Mutations in a minibinder directed at a thiol:disulfide interchange protein

The site on this gammaproteobacterial thiol:disulfide interchange protein is largely helical and mixes hydrophobic side chains with polar and charged ones. A binder must therefore bury nonpolar surface without stranding groups that need water or a hydrogen-bonding partner. All structures and binding effects described here were computed, not measured.

Target sequence: MENTTDEFISKGMRSYIEKLDTITYKAPDEKYVIGVFTDITCGFCQKLHSDLQSYLDKGITIKFIAYPRAGMNSMIARNMASVWCADDKPAALTRAMKGDGLPEKQPTKACMDSIQSQFNAGNIFKLSGTPSGLSLKGEPMVFAGLRDPDQILNSLKTANQKK

Starting binder, 84 residues: MRDPGREVRRKLRKLARPFRRLERRGDIGSSRRELERAADEVVREYRRSSGDSDELSDSLAQALRELLYFVIDEFLEDLERRRR

The predicted pose of the binder on its target:
């Protein structure tokens, strides 16, 4: 009963995150799915993005959850809303992380509300800093940072091997 | 390794056993109300620990309530499936 309750609570939390309008980079041979709270102005987030292909090649799909560290009244939040509501969101996020520009279209209220919901998710879980992440399938895991794709892959493998 | 839902799961786990007792007695409706009251208490504790009464704190408290209610719905739905 308690194990079933723990599994169900984890499922509910993951379903909540899955309903957020995240930006997904899907691995061709998907083995793991993680959610990553990110801010387009964060240096470590930009570094993670430069390593993104390595994660995908290792079978790790990443869903980026907006977390503007300066808060919802910041220009960063507005810029992230434009990225998250772009027609080609992965392309827009990649350009923003590289400093290559932002979408021309101003974010709608709906876009800002979406960023608000994603920001709230980060604050509810009281995750420190960006980037930080969690597994979205398999064994529940939290990543306080994401600096090394090999280390993340090994952690996911270890957690999901025989119990 | 840190699990961001650990505190929420701990609160909900404390109520799962009373809920299961009510479920066995066939009173599922009251079990939802008990879980919702527990969720409301978690939200109040969250607000007290943040020490903030501005619009941001209100928004976060509402979001936490929505999360907890979503978890309760998933839990009850799973229990319904298992009674079949």

The starting binder had no reliably predicted pose. Each mutant was built on and compared with the best design so far, called the reference.

Aspartate in place of binder Glu77 was predicted to make binding no different. The mutation shortened a side chain in helix 3 while keeping its charge. Neither design had a dependable pose, and the starting binder remained the reference.

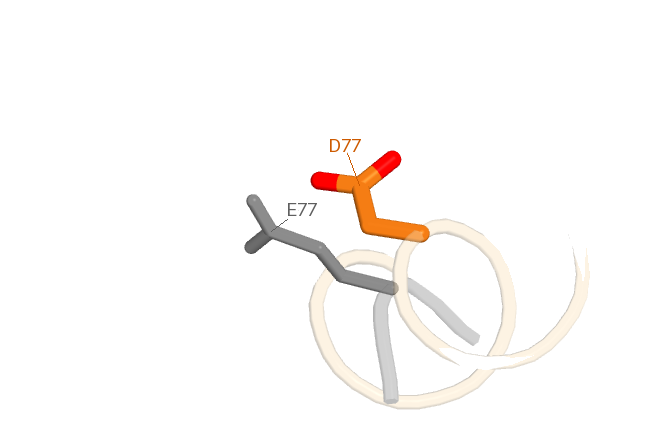
Aspartate in place of Glu77, with the old binder laid onto the new pose and no target residue near enough to draw; close-ups show old side chains in gray, new ones in orange and target residues in blue. Only one of the repeated predictions is pictured each time, with dashes for its possible hydrogen bonds; a bond that most other predictions lack is treated as absent in the text.

With histidine in place of Arg20, the reference was far outperformed in predicted binding. A credible pose emerged, although His20, in helix 1, only grazed target Thr5. That contact hardly explained the gain; removing a long, positively charged side chain may have let the surfaces meet. This mutant became the reference.

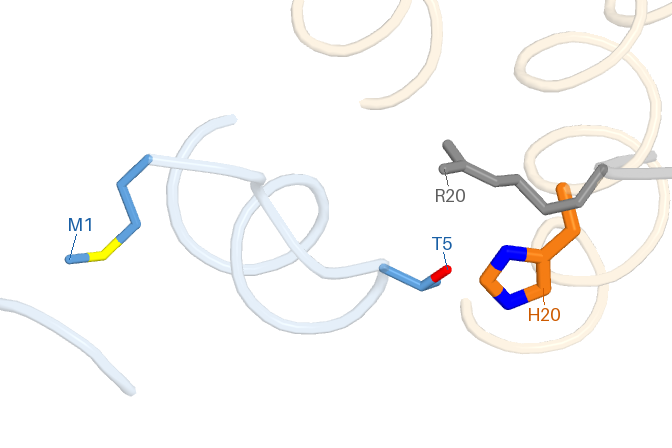
Histidine in place of Arg20, with target Met1 and Thr5.

The mutant with arginine in place of Ser59 and leucine in place of Phe75 was likely to bind far less avidly than the reference. In helix 3, Ser59 had hydrogen-bonded to target Asn120 and Phe75 had rested against target Phe8. The pose became uncertain, and the two mutations' effects could not be separated.

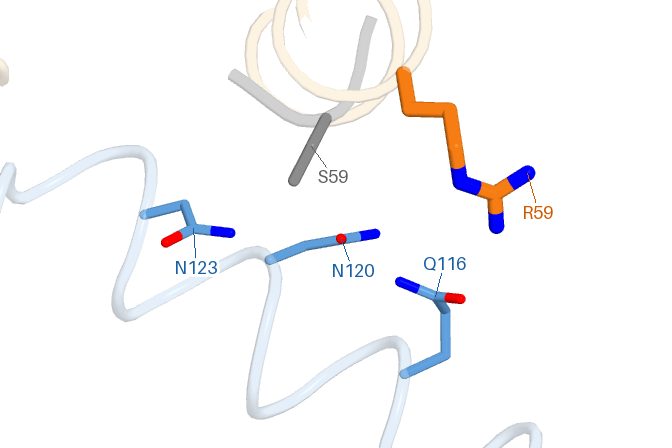
Arginine in place of Ser59, with target Gln116, Asn120 and Asn123.

Methionine in place of Leu60 was expected to weaken binding greatly. Leu60, in helix 3, had lain against target Asn123 and Ile124, and methionine also reached Asn120. However, the pose shifted, separating binder Pro4, Val8 and Arg9 from target Val142, Phe125 and Met13, respectively. The longer side chain apparently gained its local contact at the expense of the wider fit.

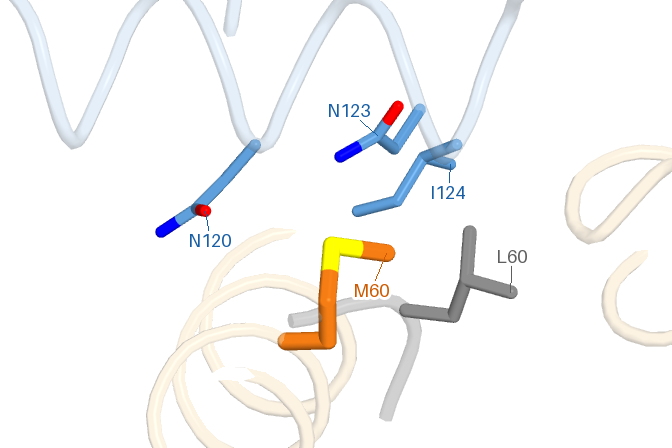
Methionine in place of Leu60, with target Asn120, Asn123 and Ile124.

With valine in place of Glu74, the reference remained by far the better predicted binder. Glu74, in helix 3, had touched target Phe8 and Lys11, whereas the mutant had no reliable pose. Valine lacks glutamate's reach and a charge complementary to lysine, and it suits helices less well; any of these may have mattered.

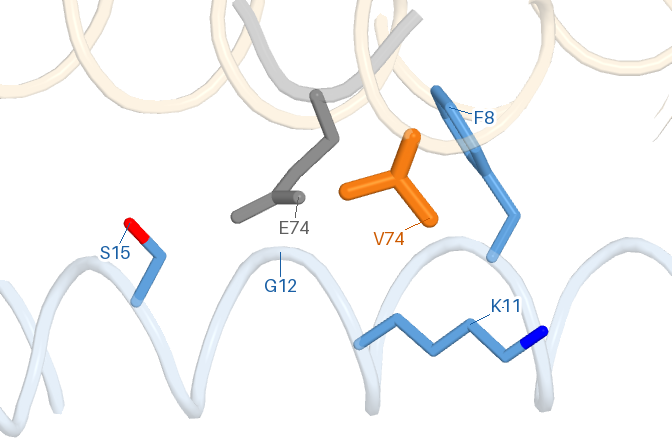
Valine in place of Glu74, with target Phe8, Lys11, Gly12 and Ser15.

The mutant with serine in place of Arg9 and isoleucine in place of Leu64 was likely to bind much more weakly. Arg9, in helix 1, had lain across target Ile9 and Met13, and Leu64, in helix 3, against Ile124. No dependable pose remained. Either the shortening at position 9 or the altered branching at 64 could have disturbed this hydrophobic packing.

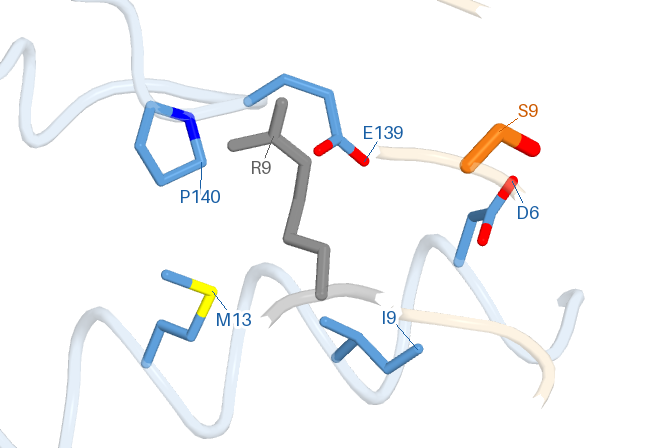
Serine in place of Arg9, laid onto the earlier design's pose, with target residues including Asp6, Ile9 and Met13.

Valine in place of Ser57, together with serine in place of Phe70, was predicted to tighten binding. Both positions lay in helix 3, and 57 made no persistent target contact before or after. Phe70 had spanned target Gly12, Ser15, Tyr16 and Lys19, while serine touched only Gly12. The smaller residue perhaps let the helix settle more comfortably, but neither mutation was tested alone. Both entered the reference.

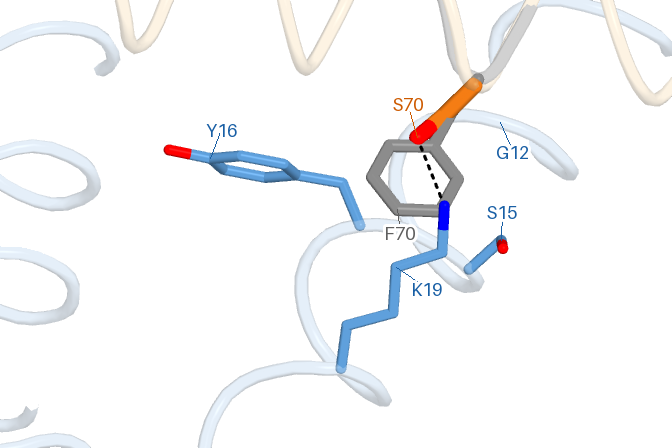
Serine in place of Phe70, with target Gly12, Ser15, Tyr16 and Lys19.

With phenylalanine in place of Leu67, the reference stayed well ahead in modelled binding. Leu67, midway along helix 3, had nestled among target Met13, Tyr16 and Phe125. The ring added Gly12 and Ile124, but binder Val8, Arg13 and Glu66 lost their contacts with target Phe125, Ile9 and Tyr16, respectively. This suggested that it overfilled a space suited to leucine.

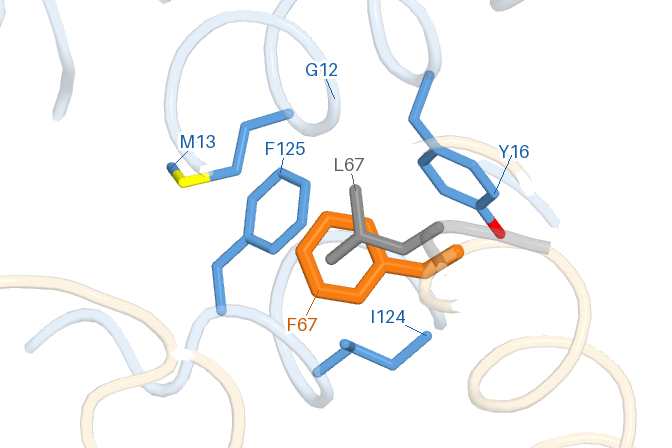
Phenylalanine in place of Leu67, with target Gly12, Met13, Tyr16, Ile124 and Phe125.

The mutant with tyrosine in place of Arg82 was likely to bind far less avidly than the reference. Arg82, near the end of helix 3, had made no lasting target contact, so the contacts did not explain why the pose became unreliable.

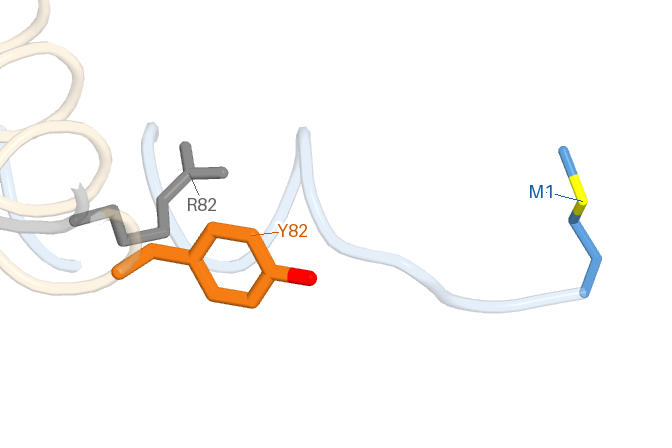
Tyrosine in place of Arg82, with target Met1.

Glycine in place of Ser70 was expected to make binding much weaker. Serine had sat against target Gly12, and the mutant could not be placed with confidence. Glycine removes the side chain entirely and tends to destabilize helices, which may have loosened this part of the interface.

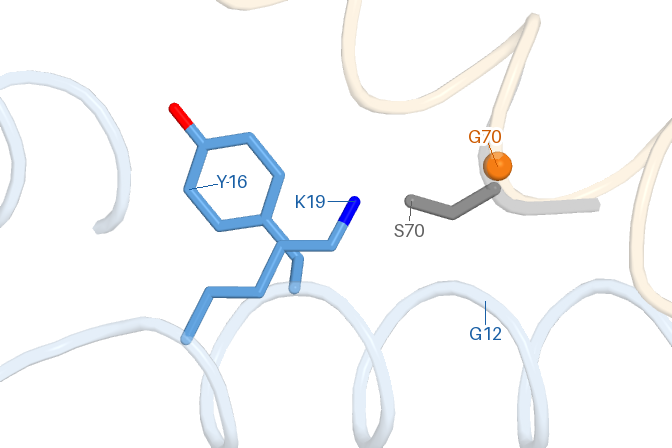
Glycine in place of Ser70, with target Gly12, Tyr16 and Lys19.

With isoleucine in place of Val71, the reference was again much the better predicted binder. Val71, in helix 3, had fitted against target Phe8, Ile9 and Gly12, and the mutant lacked a trustworthy pose. Because Gly12 lets a partner approach the target backbone closely, even one extra carbon may have been too much.

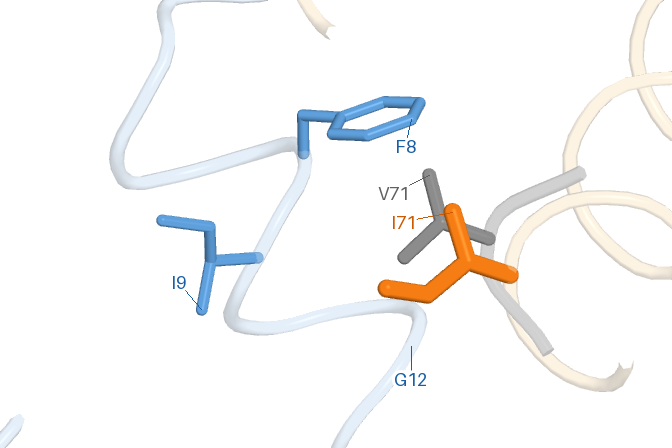
Isoleucine in place of Val71, with target Phe8, Ile9 and Gly12.

The mutant with phenylalanine in place of Val71 was likely to bind far more weakly. No reliable pose survived to replace valine's fit against the same three target residues. Two larger hydrophobic residues had now fared alike, consistent with a tight size limit.

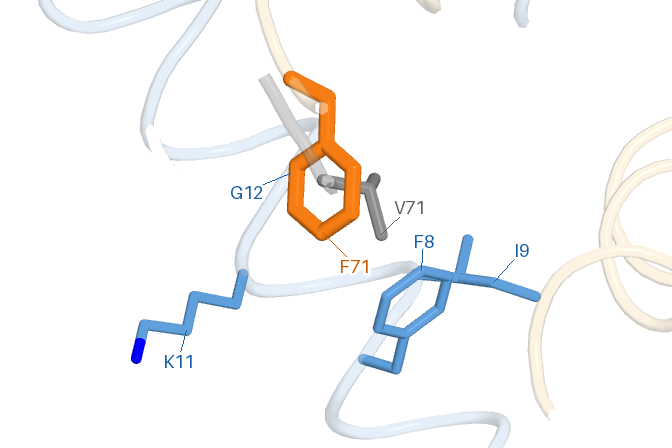
Phenylalanine in place of Val71, with target Phe8, Ile9, Lys11 and Gly12.

Arginine in place of Ser59, this time alone, was predicted to make binding tighter. It exchanged the hydrogen bond to target Asn120 for packing against Gln116, a polar neighbour plausibly suited to its long chain and charged tip. This cast suspicion on Leu75 in the earlier double mutant, although positions 57 and 70 had since changed. Arg59 joined the reference.

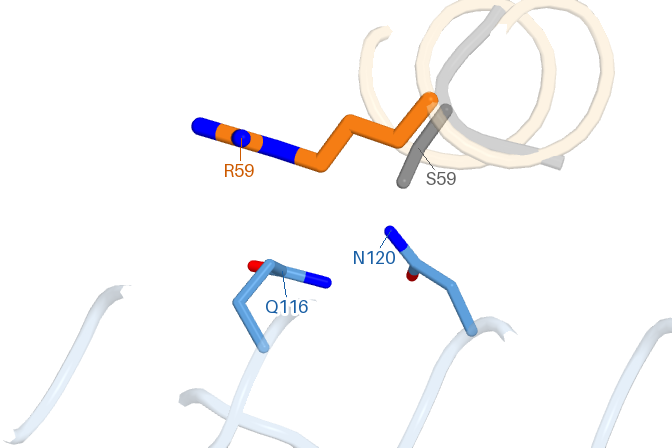
Arginine in place of Ser59, with target Gln116 and Asn120.

With methionine in place of Phe75 and tyrosine in place of Asp78, the reference was roughly matched in predicted binding. Both helix 3 positions touched target Phe8 before and after. Binder Glu74 also gained contact with Phe8, while His20 and Ser70 formed hydrogen bonds to target Thr5 and Lys19, respectively. These additions brought no clear benefit, and the mutations were not retained.

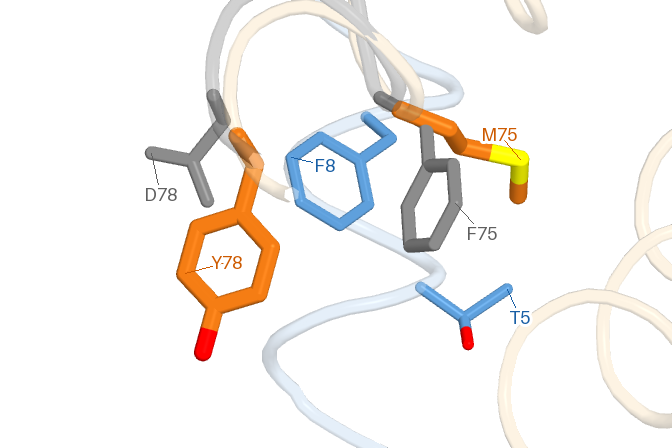
Methionine in place of Phe75 and tyrosine in place of Asp78, with target Thr5 and Phe8.

The mutant with histidine in place of Leu12 and phenylalanine in place of Leu60 was likely to bind far less avidly. Leu12, in helix 1, had covered target Ile9 and Met13, and Leu60 had contacted Asn120, Asn123 and Ile124. The pose was no longer dependable. A polar ring on a hydrophobic patch, extra bulk at position 60, or both could have been responsible.

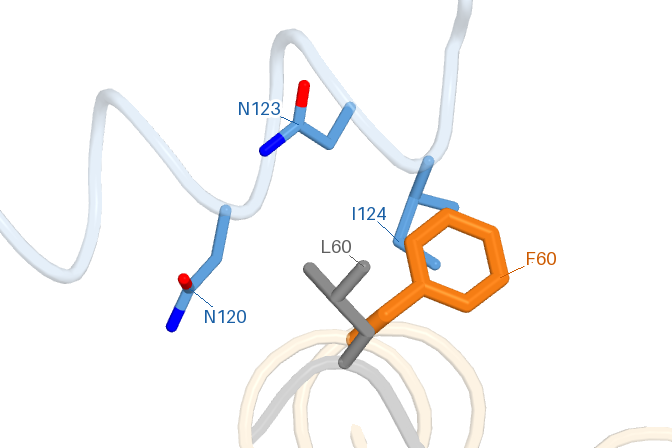
Phenylalanine in place of Leu60, laid onto the earlier design's pose, with target Asn120, Asn123 and Ile124.

The best design overall carried His20, Val57, Arg59 and Ser70. It had a confidently modelled interface and was predicted to bind far better than the starting binder.

Final binder: MRDPGREVRRKLRKLARPFHRLERRGDIGSSRRELERAADEVVREYRRSSGDSDELVDRLAQALRELLYSVIDEFLEDLERRRR

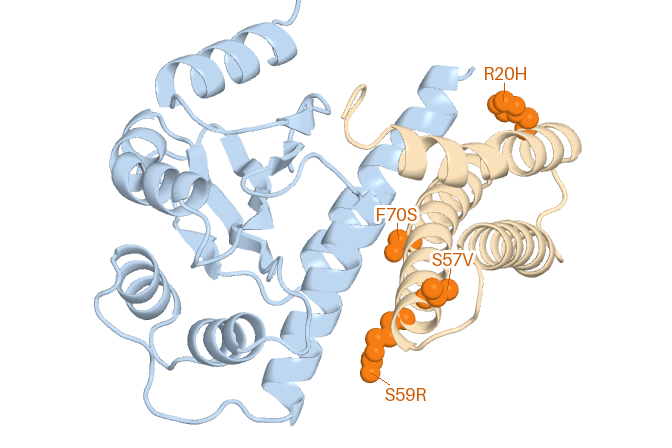
The final complex, with the target pale blue, the binder pale orange and side chains differing from the start as orange spheres.

The predictions favored a close, mainly hydrophobic fit by helices 1 and 3. Binder Val8, Leu12, Leu60, Leu64 and Leu67 together covered target Ile9, Met13, Tyr16, Ile124 and Phe125, while Pro4 met Leu127 and Val142. Binder Phe19, Val71, Phe75 and Asp78 surrounded target Phe8. Among the polar contacts, binder Arg13 formed a salt bridge with target Asp6, and Glu74 lay against Lys11.

The preferred side chains were leucine at binder positions 60 and 67, valine at 71 and, less certainly, a small residue other than glycine at 70, opposite target Gly12. Histidine was favored over arginine at 20, arginine over serine at 59, and the existing charged residues at 74 and 82. Above all, the predictions argued against enlarging positions 60, 67 or 71, even where a bigger side chain touched more of the target.